# A nanobody against a YCII-related protein

The binder covers a surface formed by a helix, the neighboring strands and a short stretch of loop on a YCII-related protein from Alphaproteobacteria. It is a nanobody (VHH), numbered sequentially along the chain shown, as is the target. All structures and binding effects here are computed estimates that await experimental confirmation.

Target sequence: MHYALLIHEPEAESYPEGEASPSWHAILDAHGQYGMQMGEAGVFVGGAGLKSATTATTVRVTPSGRTVHDGPFAETREQLGGLYMIDVPDLDAAIDWAKRLPIARNGSIEIRPMLPPPPQG

Starting nanobody: QVKLEESGGGLVQAGGSLRLSCAASERIDETASVAWFRQAPGAEREFVAVILFFFGLIYYADSVKGRFTISRDNAKVTVYLQMNNLKREDTAVYFCAVAGPGGFSSKPEKYDYWGQGTQVTVSS

Predicted complex (target, then binder):
């Protein structure tokens, strides 16, 4: 079964100098090691890190059409910083992987089952 | 079919540096993993470093961590291995290899395409 592991972190608190922060470099190194562990176990499907939410652009659908705003879809305490996609037997296995995921203090990992791929024609 | 060609090998004194390049025949997919392996005569192929083009996840073998740096160009056709503070134990043929999605691994059998290799020789 495929799960998404959605990584939410308090960006300003965790990385006060942005990508120049020592904490940012440390967490990236930990993610390399974590990604290798997933690949060795055969559960890694994919993943992506995201730039700061301050670089986000939001398009909203309204009754009159689509509007464009600078910034993330909402202002929140935690910002989406990245994701992994994994192939594991069940939710318990996904939780076990999430418990090992490198994440900043006060961050959270949302586990979401993925939709199956479309049927082959 | 992706074709890979390594370059930048040669003879260097211990403590020196070399920069290896792995050129792909076409743009490398964002979901690909690109790794460097090395093989000394009579030895098994040894993992050196890997980069996943998504996110830029990077992992190094313990023997090279802190001395070697894997990177890629913005055109996504070349992967580099900067090798600093070279030791005699680094003498080997260096190969680059590419794996598709889910192939982020230190295991050679996960990689679908391989270059011909480039010789690195570190003298005392």
């Amino acid at each position: 079964m495929h799960y998404a592991l959605l990584i939410h972190e308090p960006e300003a608190e965790s990385y006060p100098e942005g990508e120049a922060s020592p904490s940012w470099h440390a967490i990236l190194d930990a993610h390399g090691q974590y990604g290798m562990q997933m690949g060795e176990a055969g559960v890694f499907v994919g993943g992506a890190g995201l730039k700061s939410a301050t670089t986000a652009t939001t398009v909203r659908v309204t009754p009159s059409g689509r509007t464009v705003h600078d910034g993330p879809f909402a202002e929140t305490r935690e910002q989406l910083g990245g994701l992994y996609m994994i192939d594991v037997p069940d939710l318990d296995a996904a939780i076990d992987w999430a418990k090992r995921l490198p994440i900043a203090r006060n961050g959270s990992i949302e586990i979401r089952p993925m939709l199956p791929p479309p049927p082959q024609g | 079919q992706v074709k890979l060609e390594e370059s930048g090998g040669g003879l260097v004194q211990a403590g020196g540096s070399l920069r290896l390049s792995c050129a792909a025949s076409e743009r490398i997919d964002e979901t690909a993993s690109v790794a460097w392996f090395r093989q000394a005569p009579g030895a098994e192929r040894e993992f050196v470093a890997v980069i996943l083009f998504f996110f830029g996840l990077i992992y190094y073998a313990d023997s090279v961590k802190g001395r070697f740096t894997i990177s890629r160009d913005n055109a996504k056709v070349t992967v580099y291995l900067q090798m600093n503070n070279l030791k005699r134990e680094d003498t080997a043929v260096y190969f680059c290899a590419v794996a598709g999605p889910g192939g982020f691994s230190s295991k050679p059998e996960k990689y679908d395409y391989w270059g011909q290799g480039t010789q690195v020789t570190v003298s005392s």

The starting design is the first lead, and each mutant is made from the current lead and compared with it.

## 1. Y59R

With Y59R in place, the binder is predicted to underperform the lead by a wide margin. In CDR2, Y59 rests against Q33 and M36 of the target helix. Arginine replaces a flat ring with a flexible, charged chain, probably a poor partner for methionine, and the mutant cannot be placed reliably.

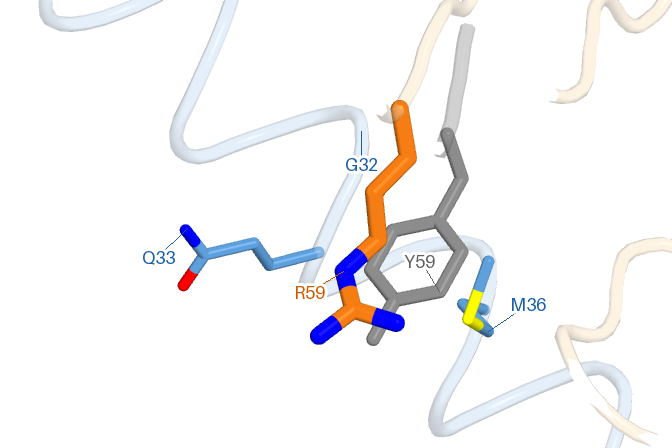
Y59R near target G32, Q33 and M36, with the old side chain gray, the new one orange and target residues blue. Dashes in these pictures mark polar contacts in a single prediction; the discussion ignores those that don't recur across predictions.

## 2. S105K

The thing to know about S105K is that it sharply weakens the predicted interaction. S105, in CDR3, hydrogen-bonds to target E40. Lysine might seem a natural partner for glutamate, but it may be too long for this spot, and the mutant's binding mode is uncertain.

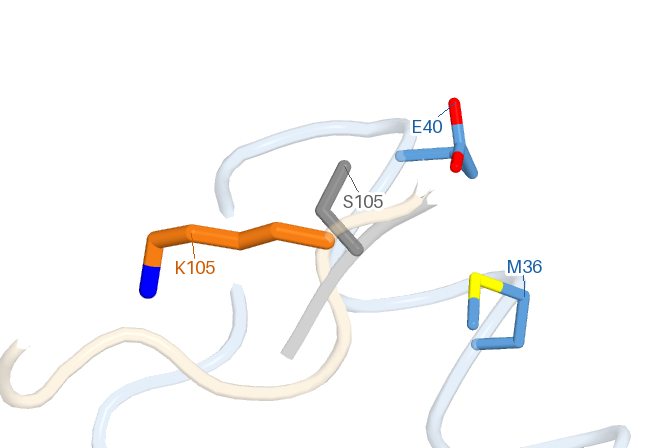
S105K near target M36 and E40, with the mutant laid onto the earlier design's pose.

## 3. L57V

With L57V in place, the modelled target is engaged far worse than by the lead. L57, in CDR2, lies against H31 of the target helix. Valine is still hydrophobic but shorter, so it may fail to reach that ring. No dependable pose is available to confirm this.

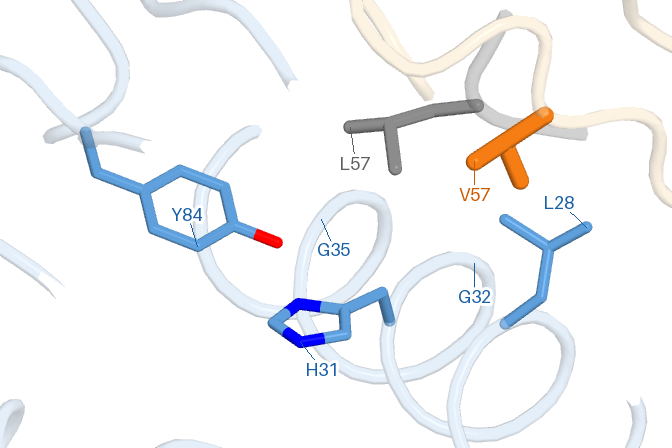
L57V near target L28, H31, G32, G35 and Y84.

## 4. P101H

Under P101H, the predicted affinity hardly moves. Proline and histidine alike only graze target V45, which suggests that this CDR3 side chain is peripheral. The starting design remains the lead.

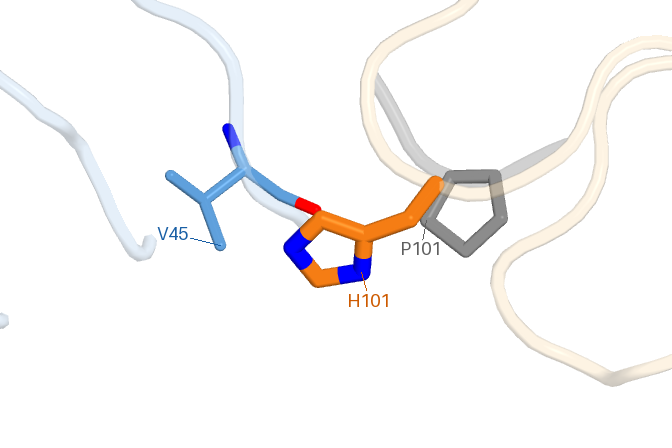
P101H near target V45.

## 5. F54L+Y59H

For F54L+Y59H, the computed binding verdict is unfavorable. In the lead, F54 of CDR2 just brushes target G47, while Y59 covers Q33 and M36. Both replacements are smaller, and histidine offers methionine less nonpolar surface. With the mutant's placement unresolved, neither change can be singled out.

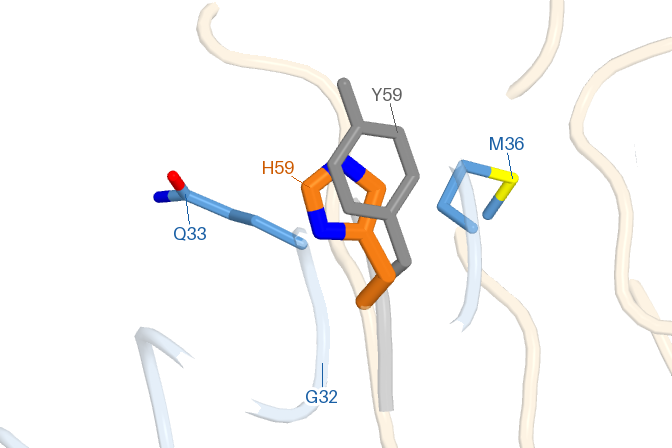
Y59H, one change of the pair, near target G32, Q33 and M36.

## 6. F55P

Against the current lead, F55P is predicted to make a poorer binder. The F55 ring lies over A48 and G49 on a target strand, where small residues leave room for a large side chain. Proline has little reach and constrains the CDR2 backbone. Either could matter, and the resulting pose is unclear.

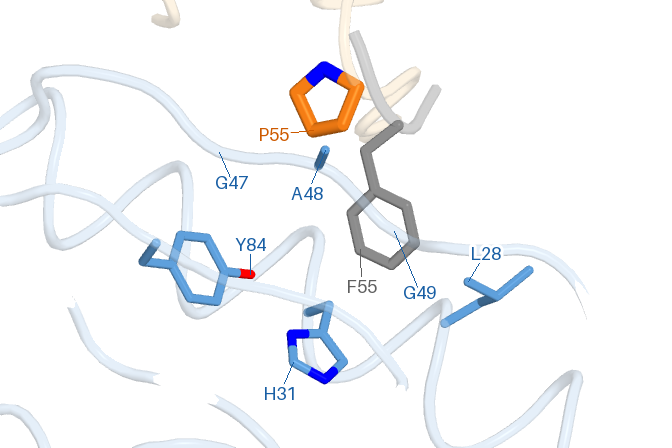
F55P near target L28, H31, G47, A48, G49 and Y84.

## 7. I58Y+G102I

With I58Y+G102I in place, the binder appears to underperform the lead in the model. I58 skims target G32, and G102, in CDR3, skims F44 and V45. Both changes add bulk at the margins, possibly crowding them, but no trustworthy complex emerges and their effects cannot be separated.

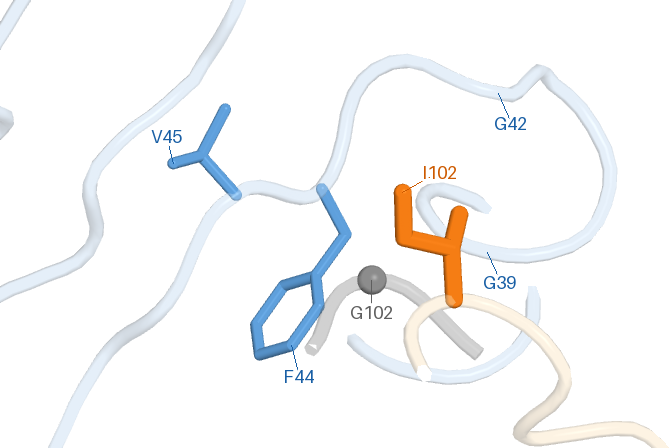
G102I, one change of the pair, near target G39, G42, F44 and V45.

## 8. F55L+F104W

F55L+F104W greatly weakens the predicted interaction. F55 covers the target strand at A48 and G49, while F104 of CDR3 nestles among target G35, M36 and F44. Leucine may underfill the first site, or tryptophan overfill the second. The geometry is too uncertain to tell.

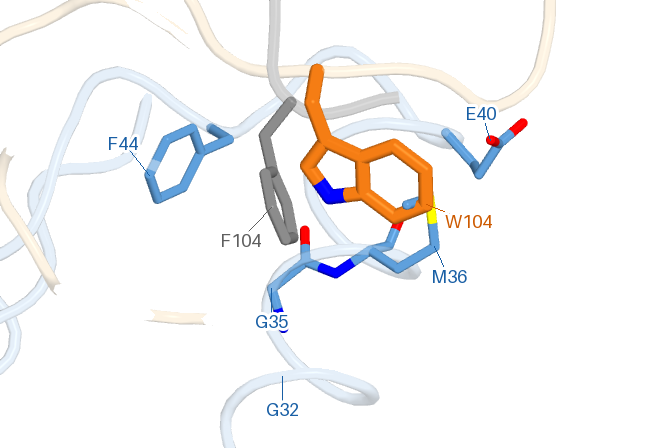
F104W near target G32, G35, M36, E40 and F44, with the double mutant laid onto the earlier design's pose.

## 9. S106D

With S106D in place, the target is expected to be engaged less well. S106 sits against target M36 and hydrogen-bonds to E40 through both backbone and side chain. Aspartate would put a negative charge beside that glutamate. Repulsion is a plausible cause, although the mutant has no well-defined pose.

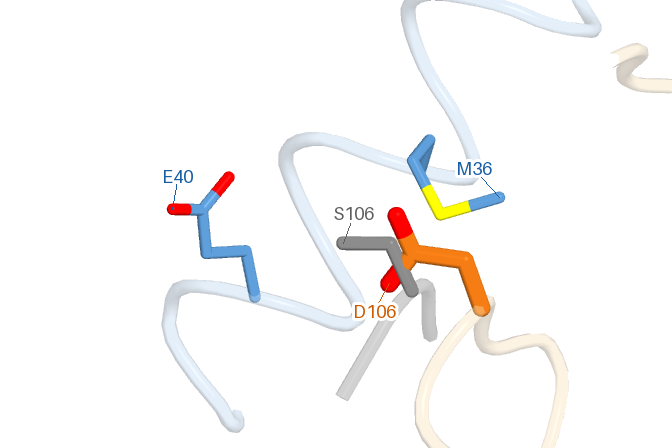
S106D near target M36 and E40.

## 10. L57R+F104W

Under L57R+F104W, the predicted affinity drops steeply. Arginine brings charge to the leucine's contact with target H31, and tryptophan enlarges the ring beside G35, M36 and F44. Again the binder's position is unresolved. Both mutants carrying F104W fare badly, but neither tests it alone.

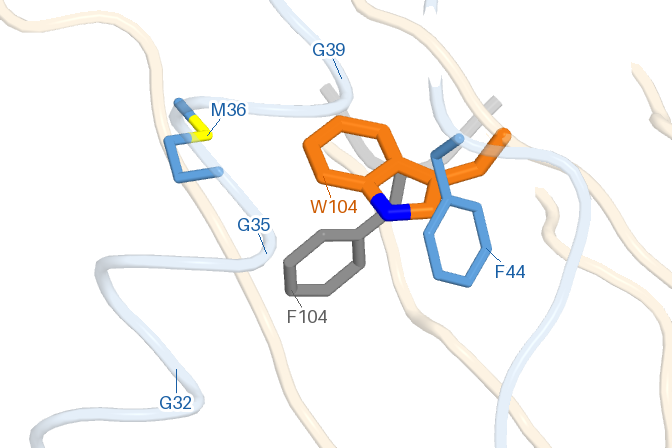
F104W, one change of the pair, near target G32, G35, M36, G39 and F44.

## 11. G103I

For G103I, the computed verdict is favorable. Neither glycine nor isoleucine holds a lasting target contact here, and binder K107 stops packing against target E40, so the contacts do not explain the gain. A branched residue may restrict CDR3 to a useful shape. This mutant becomes the lead.

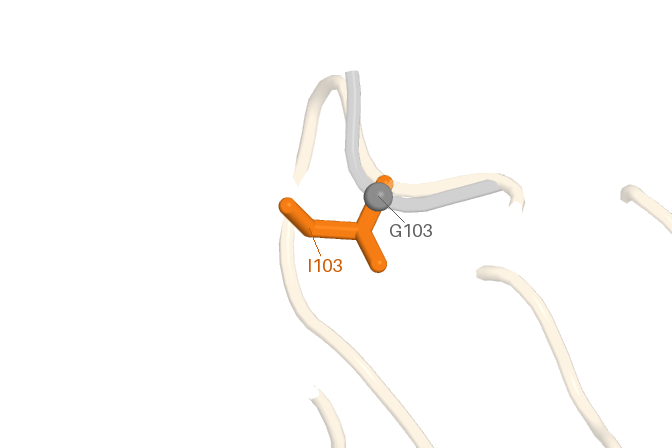
G103I, with no target residue close enough to be drawn.

## 12. F54S+I58T

Against the current lead, F54S+I58T is predicted to make a better binder. F54 has no persistent contact in that lead, whereas S54 hydrogen-bonds to the backbone of target G47 and pairs its own backbone with G49. T58, like isoleucine, only grazes G32, and binder L57 gains contact with target Y84.

Glycines leave a strand's backbone accessible, which should suit a small polar partner. Serine is thus the likelier contributor, though it is not tested alone. Both changes are carried forward.

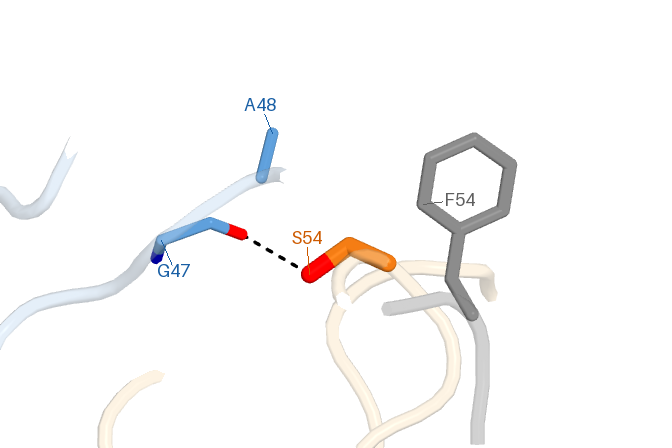
F54S, one change of the pair, near target G47 and A48.

## 13. I103G

With I103G in place, the binder is predicted to fall far short of the lead. I103 now brushes target F44, while the restored glycine makes no stable contact. Binder S106 gains a hydrogen bond to E40, but S54 loses its backbone pairing with G49. That loss in another loop suggests that isoleucine helps seat the whole binder, and it stays in the lead.

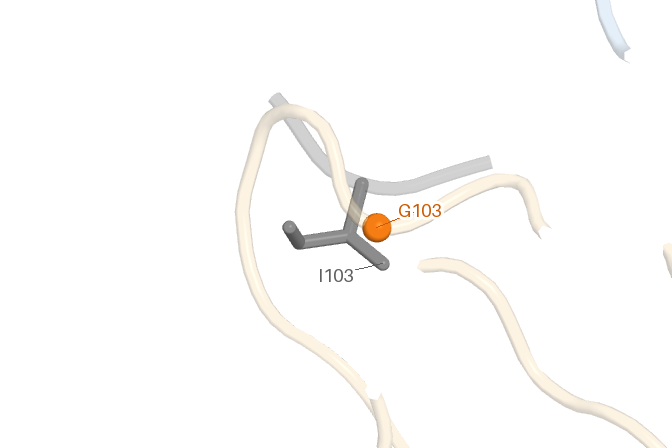
I103G, with no target residue near enough to be shown.

## 14. Y59H

On its own, Y59H weakens the predicted interaction. Histidine keeps tyrosine's contacts with target Q33 and M36 and adds G32. Elsewhere, however, binder S54 loses its backbone bond to G49, and L57 leaves Y84. The smaller, more polar ring may let CDR2 shift, so a local contact comes at a cost along the loop.

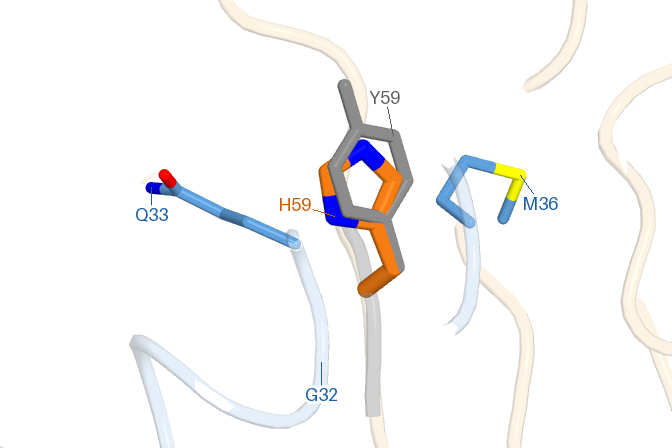
Y59H near target G32, Q33 and M36.

## 15. F55M+L57I

With F55M+L57I in place, the modelled target is engaged better than by the lead. M55 retains phenylalanine's contacts with target G47, A48 and Y84 but gives up G49. I57 keeps H31 and trades Y84 for G32. In CDR3, G102 gains a backbone hydrogen bond with the backbone of target V45.

Flexible methionine may mold to the strand, while isoleucine offers reach that valine lacks. The credit belongs to the pair, and both changes are kept.

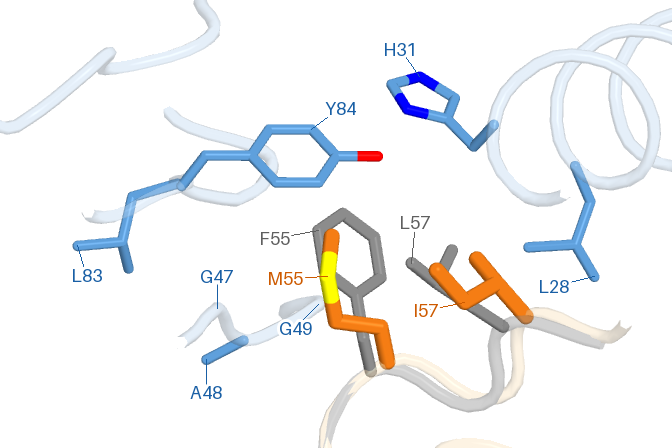
F55M+L57I near target L28, H31, G47, A48, G49, L83 and Y84.

## What this target wants

The best design carries F54S+F55M+L57I+I58T+G103I. It is predicted to bind far better than the start, and its modelled interface is well defined.

Final nanobody: QVKLEESGGGLVQAGGSLRLSCAASERIDETASVAWFRQAPGAEREFVAVILFSMGITYYADSVKGRFTISRDNAKVTVYLQMNNLKREDTAVYFCAVAGPGIFSSKPEKYDYWGQGTQVTVSS

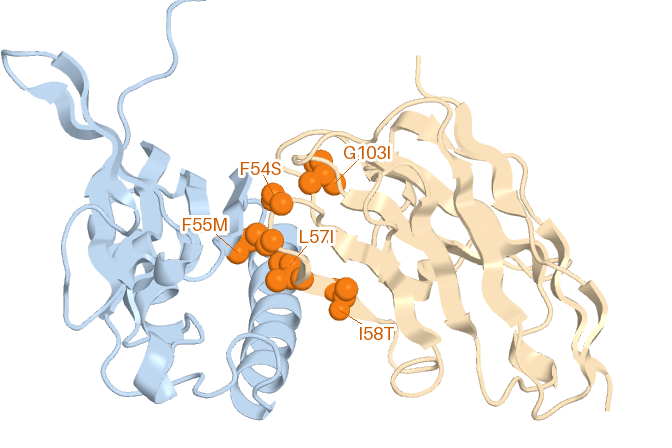
The final complex, with the target pale blue, the binder pale orange and side chains that differ from the start as orange spheres.

The predictions favor hydrophobic coverage of the target helix: binder I57 against H31 and G32, Y59 against Q33 and M36, and F104 between G35, M36 and F44, with L52 also meeting F44. On the strands, they favor a small polar residue at binder position 54 to bond with the G47 and G49 backbone, and a long nonpolar one at 55 over G47, A48 and Y84. G102 adds backbone pairing with target V45, while isoleucine at 103 seems to help indirectly.

They disfavor arginine or histidine at 59, valine at 57, proline at 55 and glycine at 103, with a more tentative warning against tryptophan at 104. Lysine at 105 and aspartate at 106 also fare poorly in the starting design, although target E40 is not among the final design's main contacts. Overall, the models favor well-fitted nonpolar side chains and backbone hydrogen bonds over added charge.